Reading the interface between a nanobody and a bacterial FecR domain protein

The target is a bacterial protein containing a FecR domain, and the sequence shown may be just one domain of it.

Target sequence: MRLALWLAAAVLTATAGVSWAAETSPIAQIKKVTGQAAVLRSGDRRPARVGDMLFVKDVIETGPDGGIGIIFIDNTVFSAGPSSQIALDEFQFDSNDFRGAMLADMRQGTLAVVSGDIARSTPGAMKLRTPTAILGVRGTTFAVQVYGDH

Starting nanobody sequence: QVQLQESGGGLVQPGGSLRLSCAASGFTFSIFAMGWFRQAPGKEREFVAASLLRVPFTNYADSVKGRFTISTDNAKNTVYLQMNSLNSGDTAVYYCAASTSGIIDLGNEDSYRYWGQGTQVTVSS

A model of the two together, with the target as the first chain:
């Protein structure tokens, strides 16, 4: 006997899956770009531009003549020098009591930091990870250099 | 022999200007940062200004912001301090300092391993 075709259905236009927009809150903004600089997000590499918002898990990359300046929502300032690769692994900040945590992973290059409200309010809450150590940021103005491999 | 040599100190009237220089020689490792500290008679040595050598990243003591400018010549391993609008509170021996460490607190003298002998700056009418 003939099939009943159930056309009831079927719009499972398989949307690109359920995208969780959990990372829609920016943690920082790019304020300066020199030379070649890029942001890596979820496998996409895009040129860095002044005014671009940054999110947790973004990776900042600079070329041999590149530089990037970044201001976080807690007023921390990052200045990345040439040939840098820096991942923004953790950022949590409560503007009411300035509690929070920040972890940046310096894989190579030069990073200069002006401390913001997280580091000033809670010593050791801002950390820089390098291939050899995790450094708690102390004081108001720090710089770290991690040599790259050839 | 590792050496930091300051120059450019002297006597100047209030409101005047001086330019200090510090040349580094004898280093076998790259210099990461250079800076200036000063010590007035009877006082602790205090931070003035510092810069990374290859990256234009600077730090200034609050008492000199807007009046002093640090600059670098990486090809010569040299740091300069342009001092404008000098007053009697700027009278001190000025010391050049350098670090080859890849980790530095720019305003903390303990971050700097290498030091010059100092140059006298005197602001007097």
């Amino acid at each position: 006997m003939r099939l009943a075709l159930w056309l009831a259905a079927a719009v499972l236009t398989a949307t690109a899956g359920v995208s969780w927009a959990a990372e829609t809150s920016p943690i920082a903004q790019i304020k300066k770009v020199t030379g070649q600089a890029a942001v890596l997000r979820s496998g996409d590499r895009r040129p860095a531009r002044v005014g671009d918002m940054l999110f947790v898990k973004d990776v900042i990359e600079t070329g041999p003549d590149g530089g990037i300046g970044i201001i976080f929502i807690d007023n921390t300032v990052f200045s990345a020098g040439p040939s840098s690769q820096i991942a923004l692994d953790e950022f949590q900040f409560d503007s009411n009591d300035f509690r929070g945590a920040m972890l940046a992973d310096m894989r190579q290059g030069t990073l200069a930091v002006v401390s913001g409200d997280i580091a000033r309010s809670t010593p050791g809450a801002m950390k820089l990870r390098t291939p050899t150590a995790i450094l708690g940021v102390r004081g108001t103005t720090f710089a770290v250099q991690v040599y790259g491999d050839h | 022999q590792v050496q930091l040599q300051e120059s450019g100190g002297g006597l100047v009237q209030p409101g005047g200007s001086l330019r200090l220089s510090c040349a580094a020689s004898g280093f076998t490792f790259s210099i990461f940062a250079m800076g200036w500290f000063r010590q007035a008679p009877g006082k602790e040595r205090e931070f003035v200004a510092a810069s990374l050598l290859r990256v234009p990243f600077t730090n200034y003591a609050d008492s000199v912001k807007g009046r002093f400018t640090i600059s670098t010549d990486n090809a010569k391993n040299t740091v300069y301090l342009q001092m404008n609008s000098l007053n009697s509170g700027d009278t001190a021996v000025y010391y050049c300092a350098a670090s080859t460490s890849g980790i530095i607190d720019l305003g903390n003298e303990d971050s700097y391993r290498y030091w010059g002998q100092g140059t006298q700056v005197t602001v007097s009418s």

The site is mostly beta strand, including target residues Thr110 to Val114 and Thr141 to Gln145, with loops alongside. The nanobody, or binder, meets it with all three of its CDR loops: Phe32 in CDR1, Leu52, Val55, Phe57 and Asn59 in CDR2, and Gly102 to Leu106 in CDR3. Numbering is sequential along each chain and follows no antibody scheme.

All structures and binding outcomes here are predictions from a modeled interface, and none is measured. Each step mutates the template, meaning the best design so far, and is compared with it. Mutations always refer to the binder.

What happens when serine 111 changes to aspartate? This CDR3 serine has no lasting contact with the target.

Result: Computed binding is essentially unchanged, and the template stays. Asp111 forms a salt bridge with target Arg138, while binder Val55 loses touch with target Gly81. The charge pair may only repay the cost of shedding water.

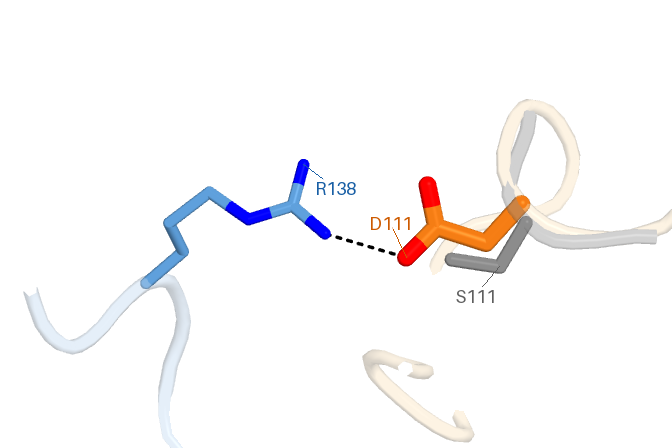
Serine 111 to aspartate near target Arg138, with the old side chain gray, the new one orange and target residues blue. Each close-up shows one of several predicted models, with close polar atoms joined by dashes; the discussion ignores those that don't recur across predictions.

What about leucine 106 to threonine? The leucine rests against target Thr141, and the two share a backbone hydrogen bond.

Result: Computed binding goes down, so leucine stays. Thr106 keeps the hydrogen bond but loses the packing, probably because a shorter, more polar side chain covers less surface.

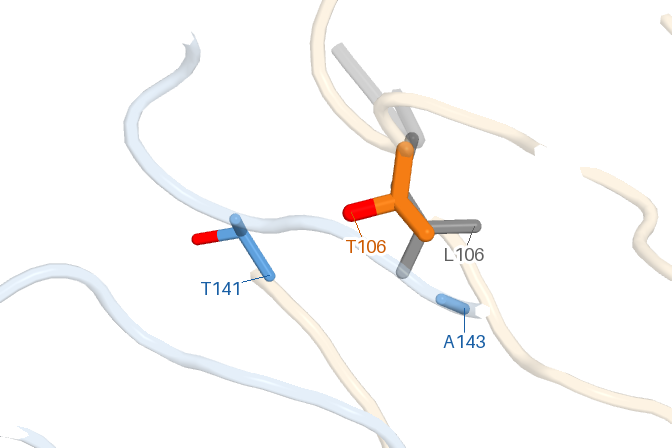
Leucine 106 to threonine, with target Thr141 and Ala143.

How does leucine 106 to glutamate fare at the same spot beside target Thr141?

Result: The mutation is predicted to destabilize the complex greatly and is dropped. No reliable binding arrangement emerges, so contacts cannot explain the loss. A charge is plausibly costly where a nonpolar side chain used to pack.

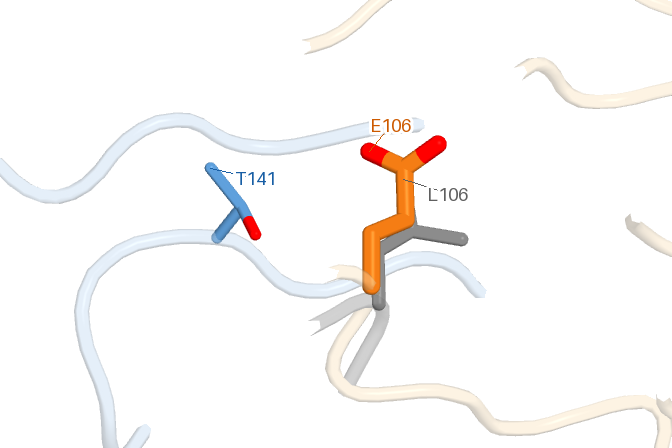
Leucine 106 to glutamate, with target Thr141.

In CDR2, what does leucine 52 to histidine do? The leucine lies against target Ala143.

Result: Computed binding goes down sharply, and the template is unchanged. The binder's placement becomes uncertain. A polar, rigid ring may be a poor partner for alanine's methyl group.

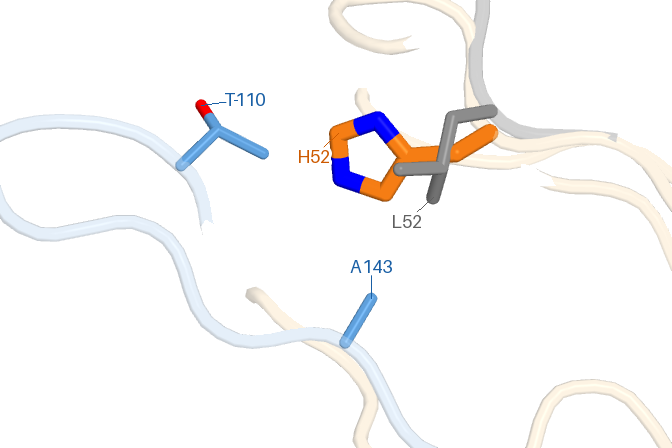
Leucine 52 to histidine, overlaid on the earlier design's pose, with target Thr110 and Ala143.

What follows from phenylalanine 32 to isoleucine together with aspartate 105 to leucine? Phe32 spreads over target Thr110, Ala143, Val144 and Gln145, whereas Asp105 only grazes target Arg138, Gly139, Thr141 and Phe142.

Result: The pair is predicted to destabilize the complex severely and is discarded. The model finds no dependable fit. Losing the broad ring is a plausible cause, but the two effects cannot be separated.

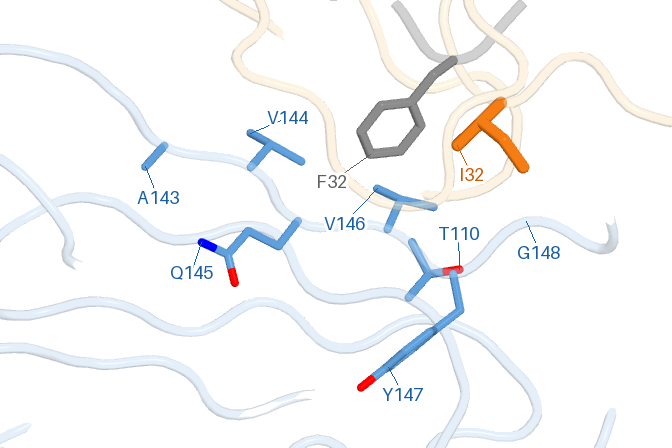
Phenylalanine 32 to isoleucine, with target Thr110 and Ala143 through Gly148.

How does the complex respond to glycine 102 to glutamate plus leucine 106 to glutamine? Gly102 has a backbone hydrogen bond with target Gln145, and Leu106 both bonds to and leans on target Thr141.

Result: Computed binding goes down a long way, and neither mutation is kept. Both backbone bonds survive, but Gln106 does not pack. Binder Phe57 slides from target Val114 and Thr141 toward Ala80, Gly81 and Thr110, and binder Val55 leaves Gly81. Another polar residue at 106 fits the earlier losses, though Glu102 may contribute.

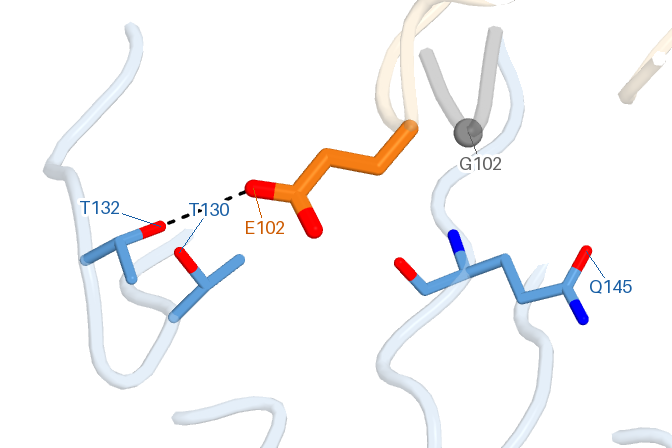
Glycine 102 to glutamate, with target Thr130, Thr132 and Gln145.

What does phenylalanine 32 to glycine do alone? The ring it removes touches target Thr110 and Ala143 to Gln145.

Result: Computed binding goes down steeply, so phenylalanine remains. The binder has no well-defined position. With nothing else changed, this suggests that the ring is an anchor, although glycine may also loosen CDR1.

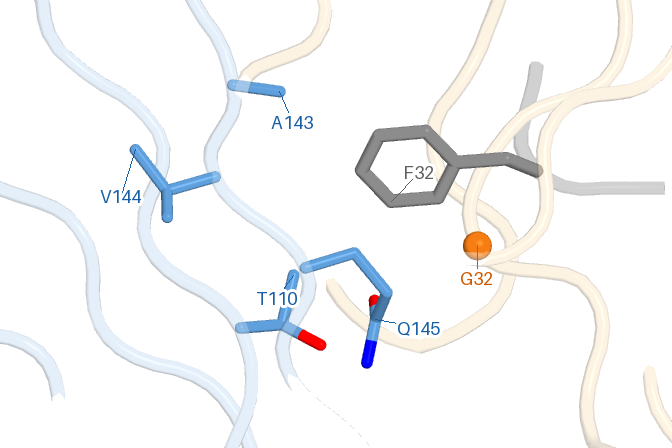
Phenylalanine 32 to glycine, with target Thr110, Ala143, Val144 and Gln145.

And phenylalanine 57 to tryptophan? This CDR2 ring sits across target Ala112, Val114 and Thr141.

Result: The mutation is predicted to destabilize the complex and is set aside. Trp57 keeps target Ala112 but otherwise moves to Ser79, Ala80, Gly81, Thr110 and Leu111, while binder Val55 loses Gly81. The larger ring apparently cannot use the original seat, and its wider reach does not compensate.

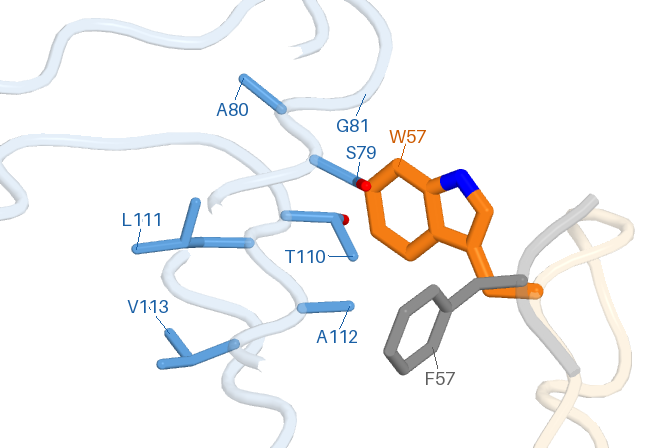
Phenylalanine 57 to tryptophan, with target Ser79 to Gly81 and Thr110 to Val113.

What comes of phenylalanine 32 to leucine with aspartate 105 to asparagine? Phe32 covers target Thr110 and Ala143 to Gln145, and Asp105 brushes the region around target Thr141.

Result: Computed binding goes down markedly, leaving the template as it is. No trustworthy arrangement is found. Leucine may be unable to replace a flat ring, but the lost charge at 105 could also matter.

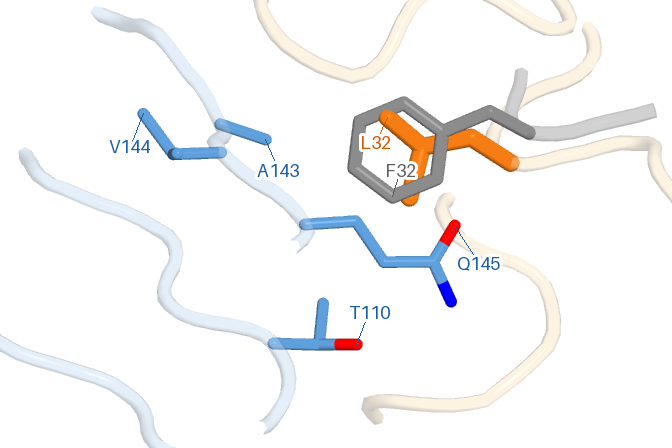
Phenylalanine 32 to leucine, with target Thr110, Ala143, Val144 and Gln145.

What is the effect of glycine 102 to glutamine? The glycine meets target Gln145 backbone to backbone.

Result: Computed binding goes up, and this design becomes the template. Gln102 keeps that bond and adds one from its side chain to the backbone of target Gln145. Binder Leu106 now lies against target Phe142 and Ala143. The gain could come from the added bond or from a steadier CDR3 once flexible glycine is gone.

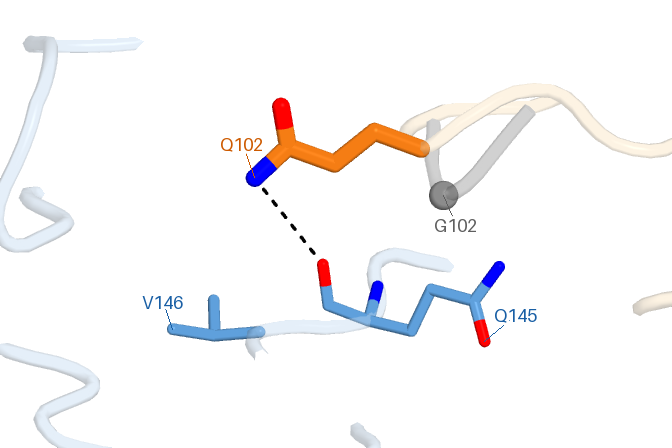
Glycine 102 to glutamine, with target Gln145 and Val146.

What happens with phenylalanine 32 to tyrosine and leucine 106 to phenylalanine? Phe32 touches target Thr110 and Ala143 to Gln145. Leu106 touches target Phe142 and Ala143 and has its backbone bond with Thr141.

Result: Together they are predicted to destabilize the complex, and neither carries forward. Tyr32 reaches only target Gln145 and Tyr147, while Phe106 keeps the bond and covers Thr141 to Ala143. Binder Leu52 gains target Gln145, Val55 loses Gly81, and Phe57 trades Val114 and Thr141 for Ala80 and Gly81. The displaced rings at 32 and 57 may explain the loss, though neither mutation is isolated here.

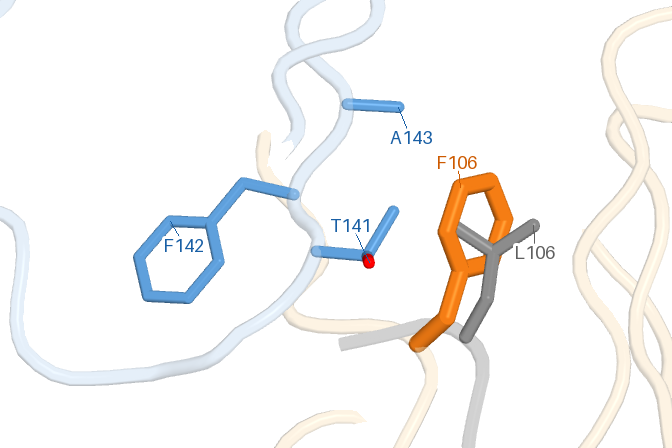
Leucine 106 to phenylalanine, with target Thr141, Phe142 and Ala143.

How do isoleucine 103 to tyrosine and isoleucine 104 to valine fare together? Ile103 contacts target Leu135 and Val144, while Ile104 rests on target Ala143 and shares a backbone bond with it.

Result: The pair is predicted to stabilize the complex, and both join Gln102 in the template. Tyr103 keeps target Val144 and exchanges Leu135 for Phe142. Val104 preserves its predecessor's contacts, and binder Leu106 lets go of Ala143. An aromatic ring beside target Phe142 is a plausible benefit, but neither mutation can be credited alone.

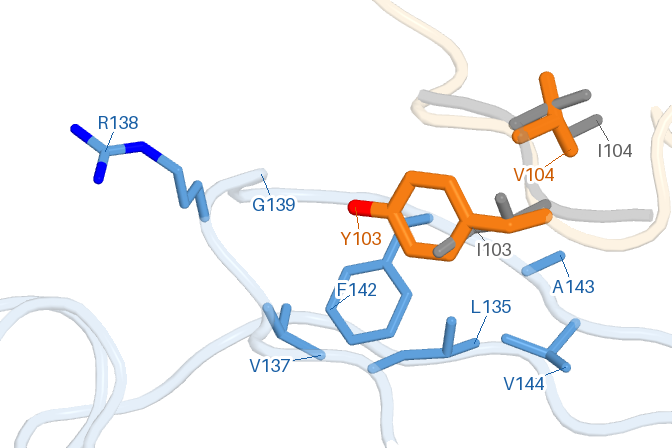
Isoleucine 103 to tyrosine and isoleucine 104 to valine, with target residues including Leu135, Phe142, Ala143 and Val144.

What does glutamine 102 to serine do? The glutamine bonds to the backbone of target Gln145 through both its backbone and its side chain.

Result: Computed binding holds about level, and glutamine stays. Ser102 retains only the backbone bond. The side-chain bond therefore looks dispensable, and the earlier gain may owe more to replacing glycine.

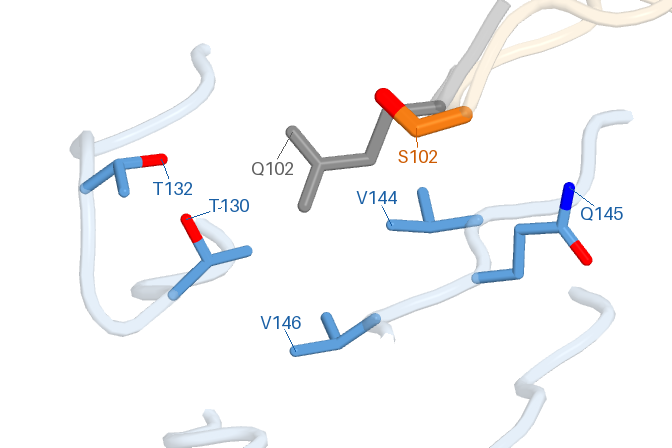
Glutamine 102 to serine, with target Thr130, Thr132 and Val144 to Val146.

Next door, what about serine 101 to arginine? The serine makes only glancing contact with target Gln145.

Result: The complex is predicted to be about as stable as before, so the template stands. Arg101 bonds to target Gln145 through its own backbone, while binder Val104 and Leu106 lose their packing against target Ala143 and Phe142, respectively. These changes may offset each other.

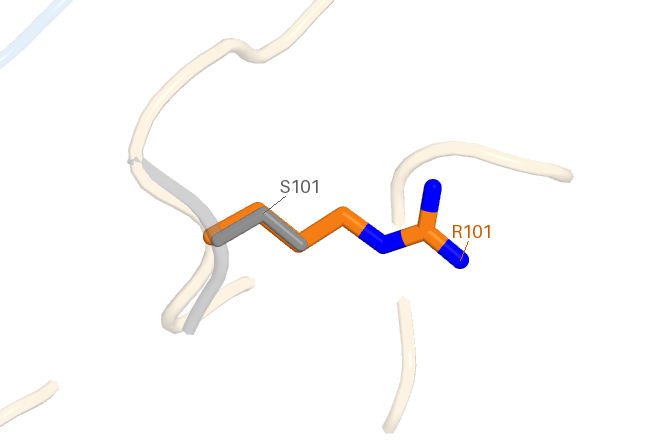
Serine 101 to arginine, with no target residue near enough to be drawn.

What follows from phenylalanine 57 to leucine plus glutamine 102 to methionine? Phe57 spans target Ala112, Val114 and Thr141, and Gln102 hydrogen bonds with target Gln145.

Result: Computed binding goes down heavily, and both are left behind. Leu57 no longer reaches target Val114, Met102 keeps only the backbone bond, and binder Leu106 loses target Phe142. Since serine gave up the same side-chain bond at little predicted cost, Leu57 is the likelier cause, though this pair cannot prove it.

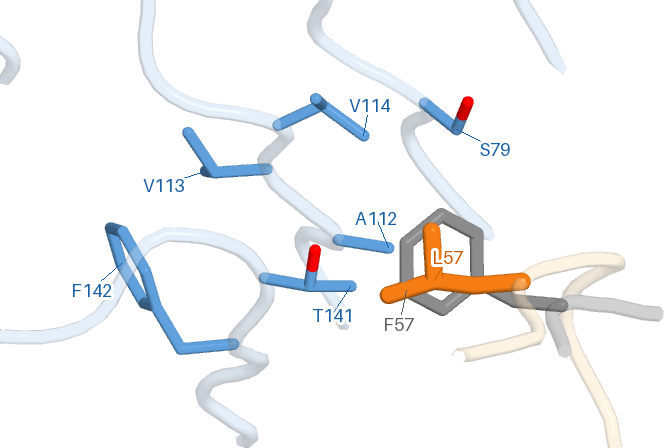
Phenylalanine 57 to leucine, with target Ser79, Ala112 to Val114, Thr141 and Phe142.

How about phenylalanine 32 to threonine with aspartate 105 to tryptophan? Phe32 lies over target Thr110 and Ala143 to Gln145, while Asp105 skims target Gly139, Thr141 and Phe142.

Result: These mutations are predicted to destabilize the complex greatly and are not adopted. The binder cannot be placed with confidence. Losing the ring at 32 could suffice, so little is learned about tryptophan at 105.

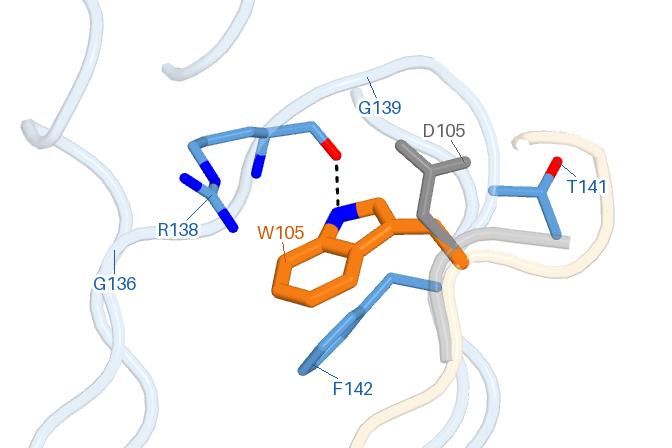
Aspartate 105 to tryptophan, with target Gly136, Arg138, Gly139, Thr141 and Phe142.

What does phenylalanine 32 to tyrosine do by itself? It adds a hydroxyl to the ring that touches target Thr110 and Ala143 to Gln145.

Result: Computed binding goes down sharply, and Phe32 stays. Tyr32 again contacts only target Gln145 and Tyr147, and binder Leu106 loses target Phe142. The hydroxyl seems to force the ring out of its seat. The earlier pairing with Phe106 lost less, but it used a different template, so any compensation is uncertain.

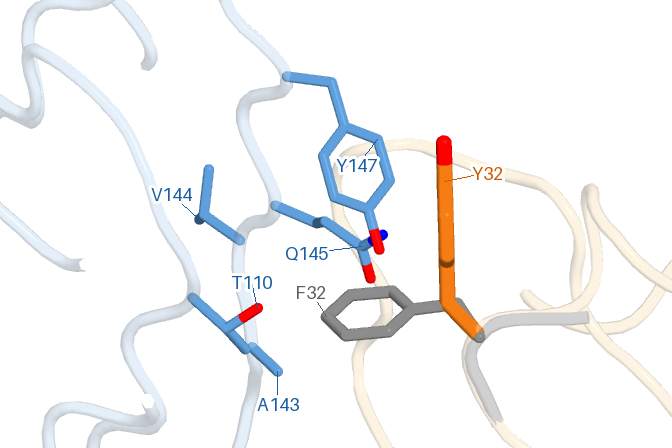
Phenylalanine 32 to tyrosine, with target Thr110, Ala143 to Gln145 and Tyr147.

What happens with leucine 52 to tyrosine and serine 101 to leucine? Leu52 rests on target Ala143, and Ser101 scarcely meets target Gln145.

Result: The pair is predicted to destabilize the complex severely and is dropped. No reliable arrangement emerges. Histidine at 52 also fared badly and position 101 accepted arginine, so Tyr52 is the stronger suspect, though it is not tested alone.

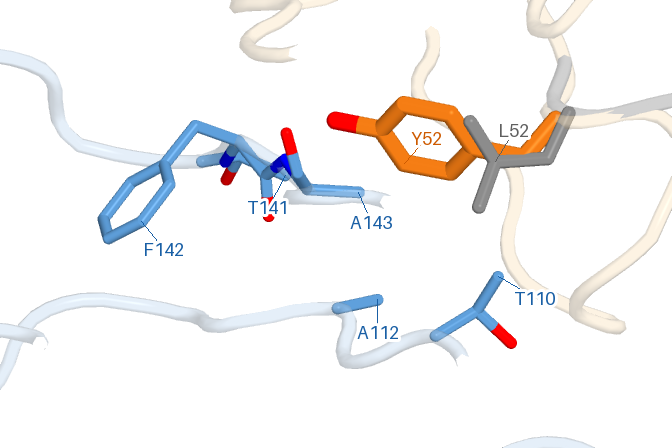
Leucine 52 to tyrosine, with target Thr110, Ala112 and Thr141 to Ala143.

The best design overall carries glycine 102 to glutamine, isoleucine 103 to tyrosine and isoleucine 104 to valine. Its computed binding is far above that of the starting nanobody, and its interface is predicted with confidence.

Final sequence: QVQLQESGGGLVQPGGSLRLSCAASGFTFSIFAMGWFRQAPGKEREFVAASLLRVPFTNYADSVKGRFTISTDNAKNTVYLQMNSLNSGDTAVYYCAASTSQYVDLGNEDSYRYWGQGTQVTVSS

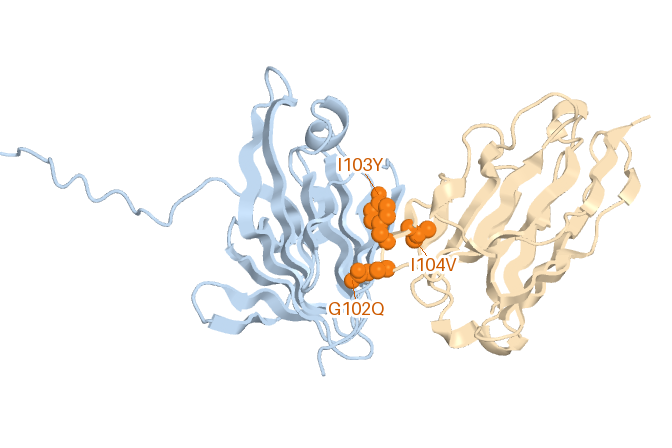
The whole final complex, with the target pale blue, the binder pale orange and the side chains that differ from the start as orange spheres.

For this target, the predictions favor a CDR3 that runs along the Thr141 to Gln145 strand, with binder positions 102, 104 and 106 making backbone bonds to target Gln145, Ala143 and Thr141. They favor glutamine or serine at 102, tyrosine at 103 paired with valine at 104, and nonpolar leucine at 106. Around that strand they favor binder Phe32 over target Thr110 and Ala143 to Gln145, Leu52 against Ala143, and Phe57 across Ala112, Val114 and Thr141. Binder Val55 and Asn59 also make contact but are untested.

The predictions argue against replacing Phe32, even with tyrosine, against polar rings at 52, against polar or charged residues at 106, and against a larger ring or, less certainly, a smaller side chain at 57. New polar contacts from binder positions 101 and 111 bring no predicted gain, and position 105, changed only alongside 32, remains an open question.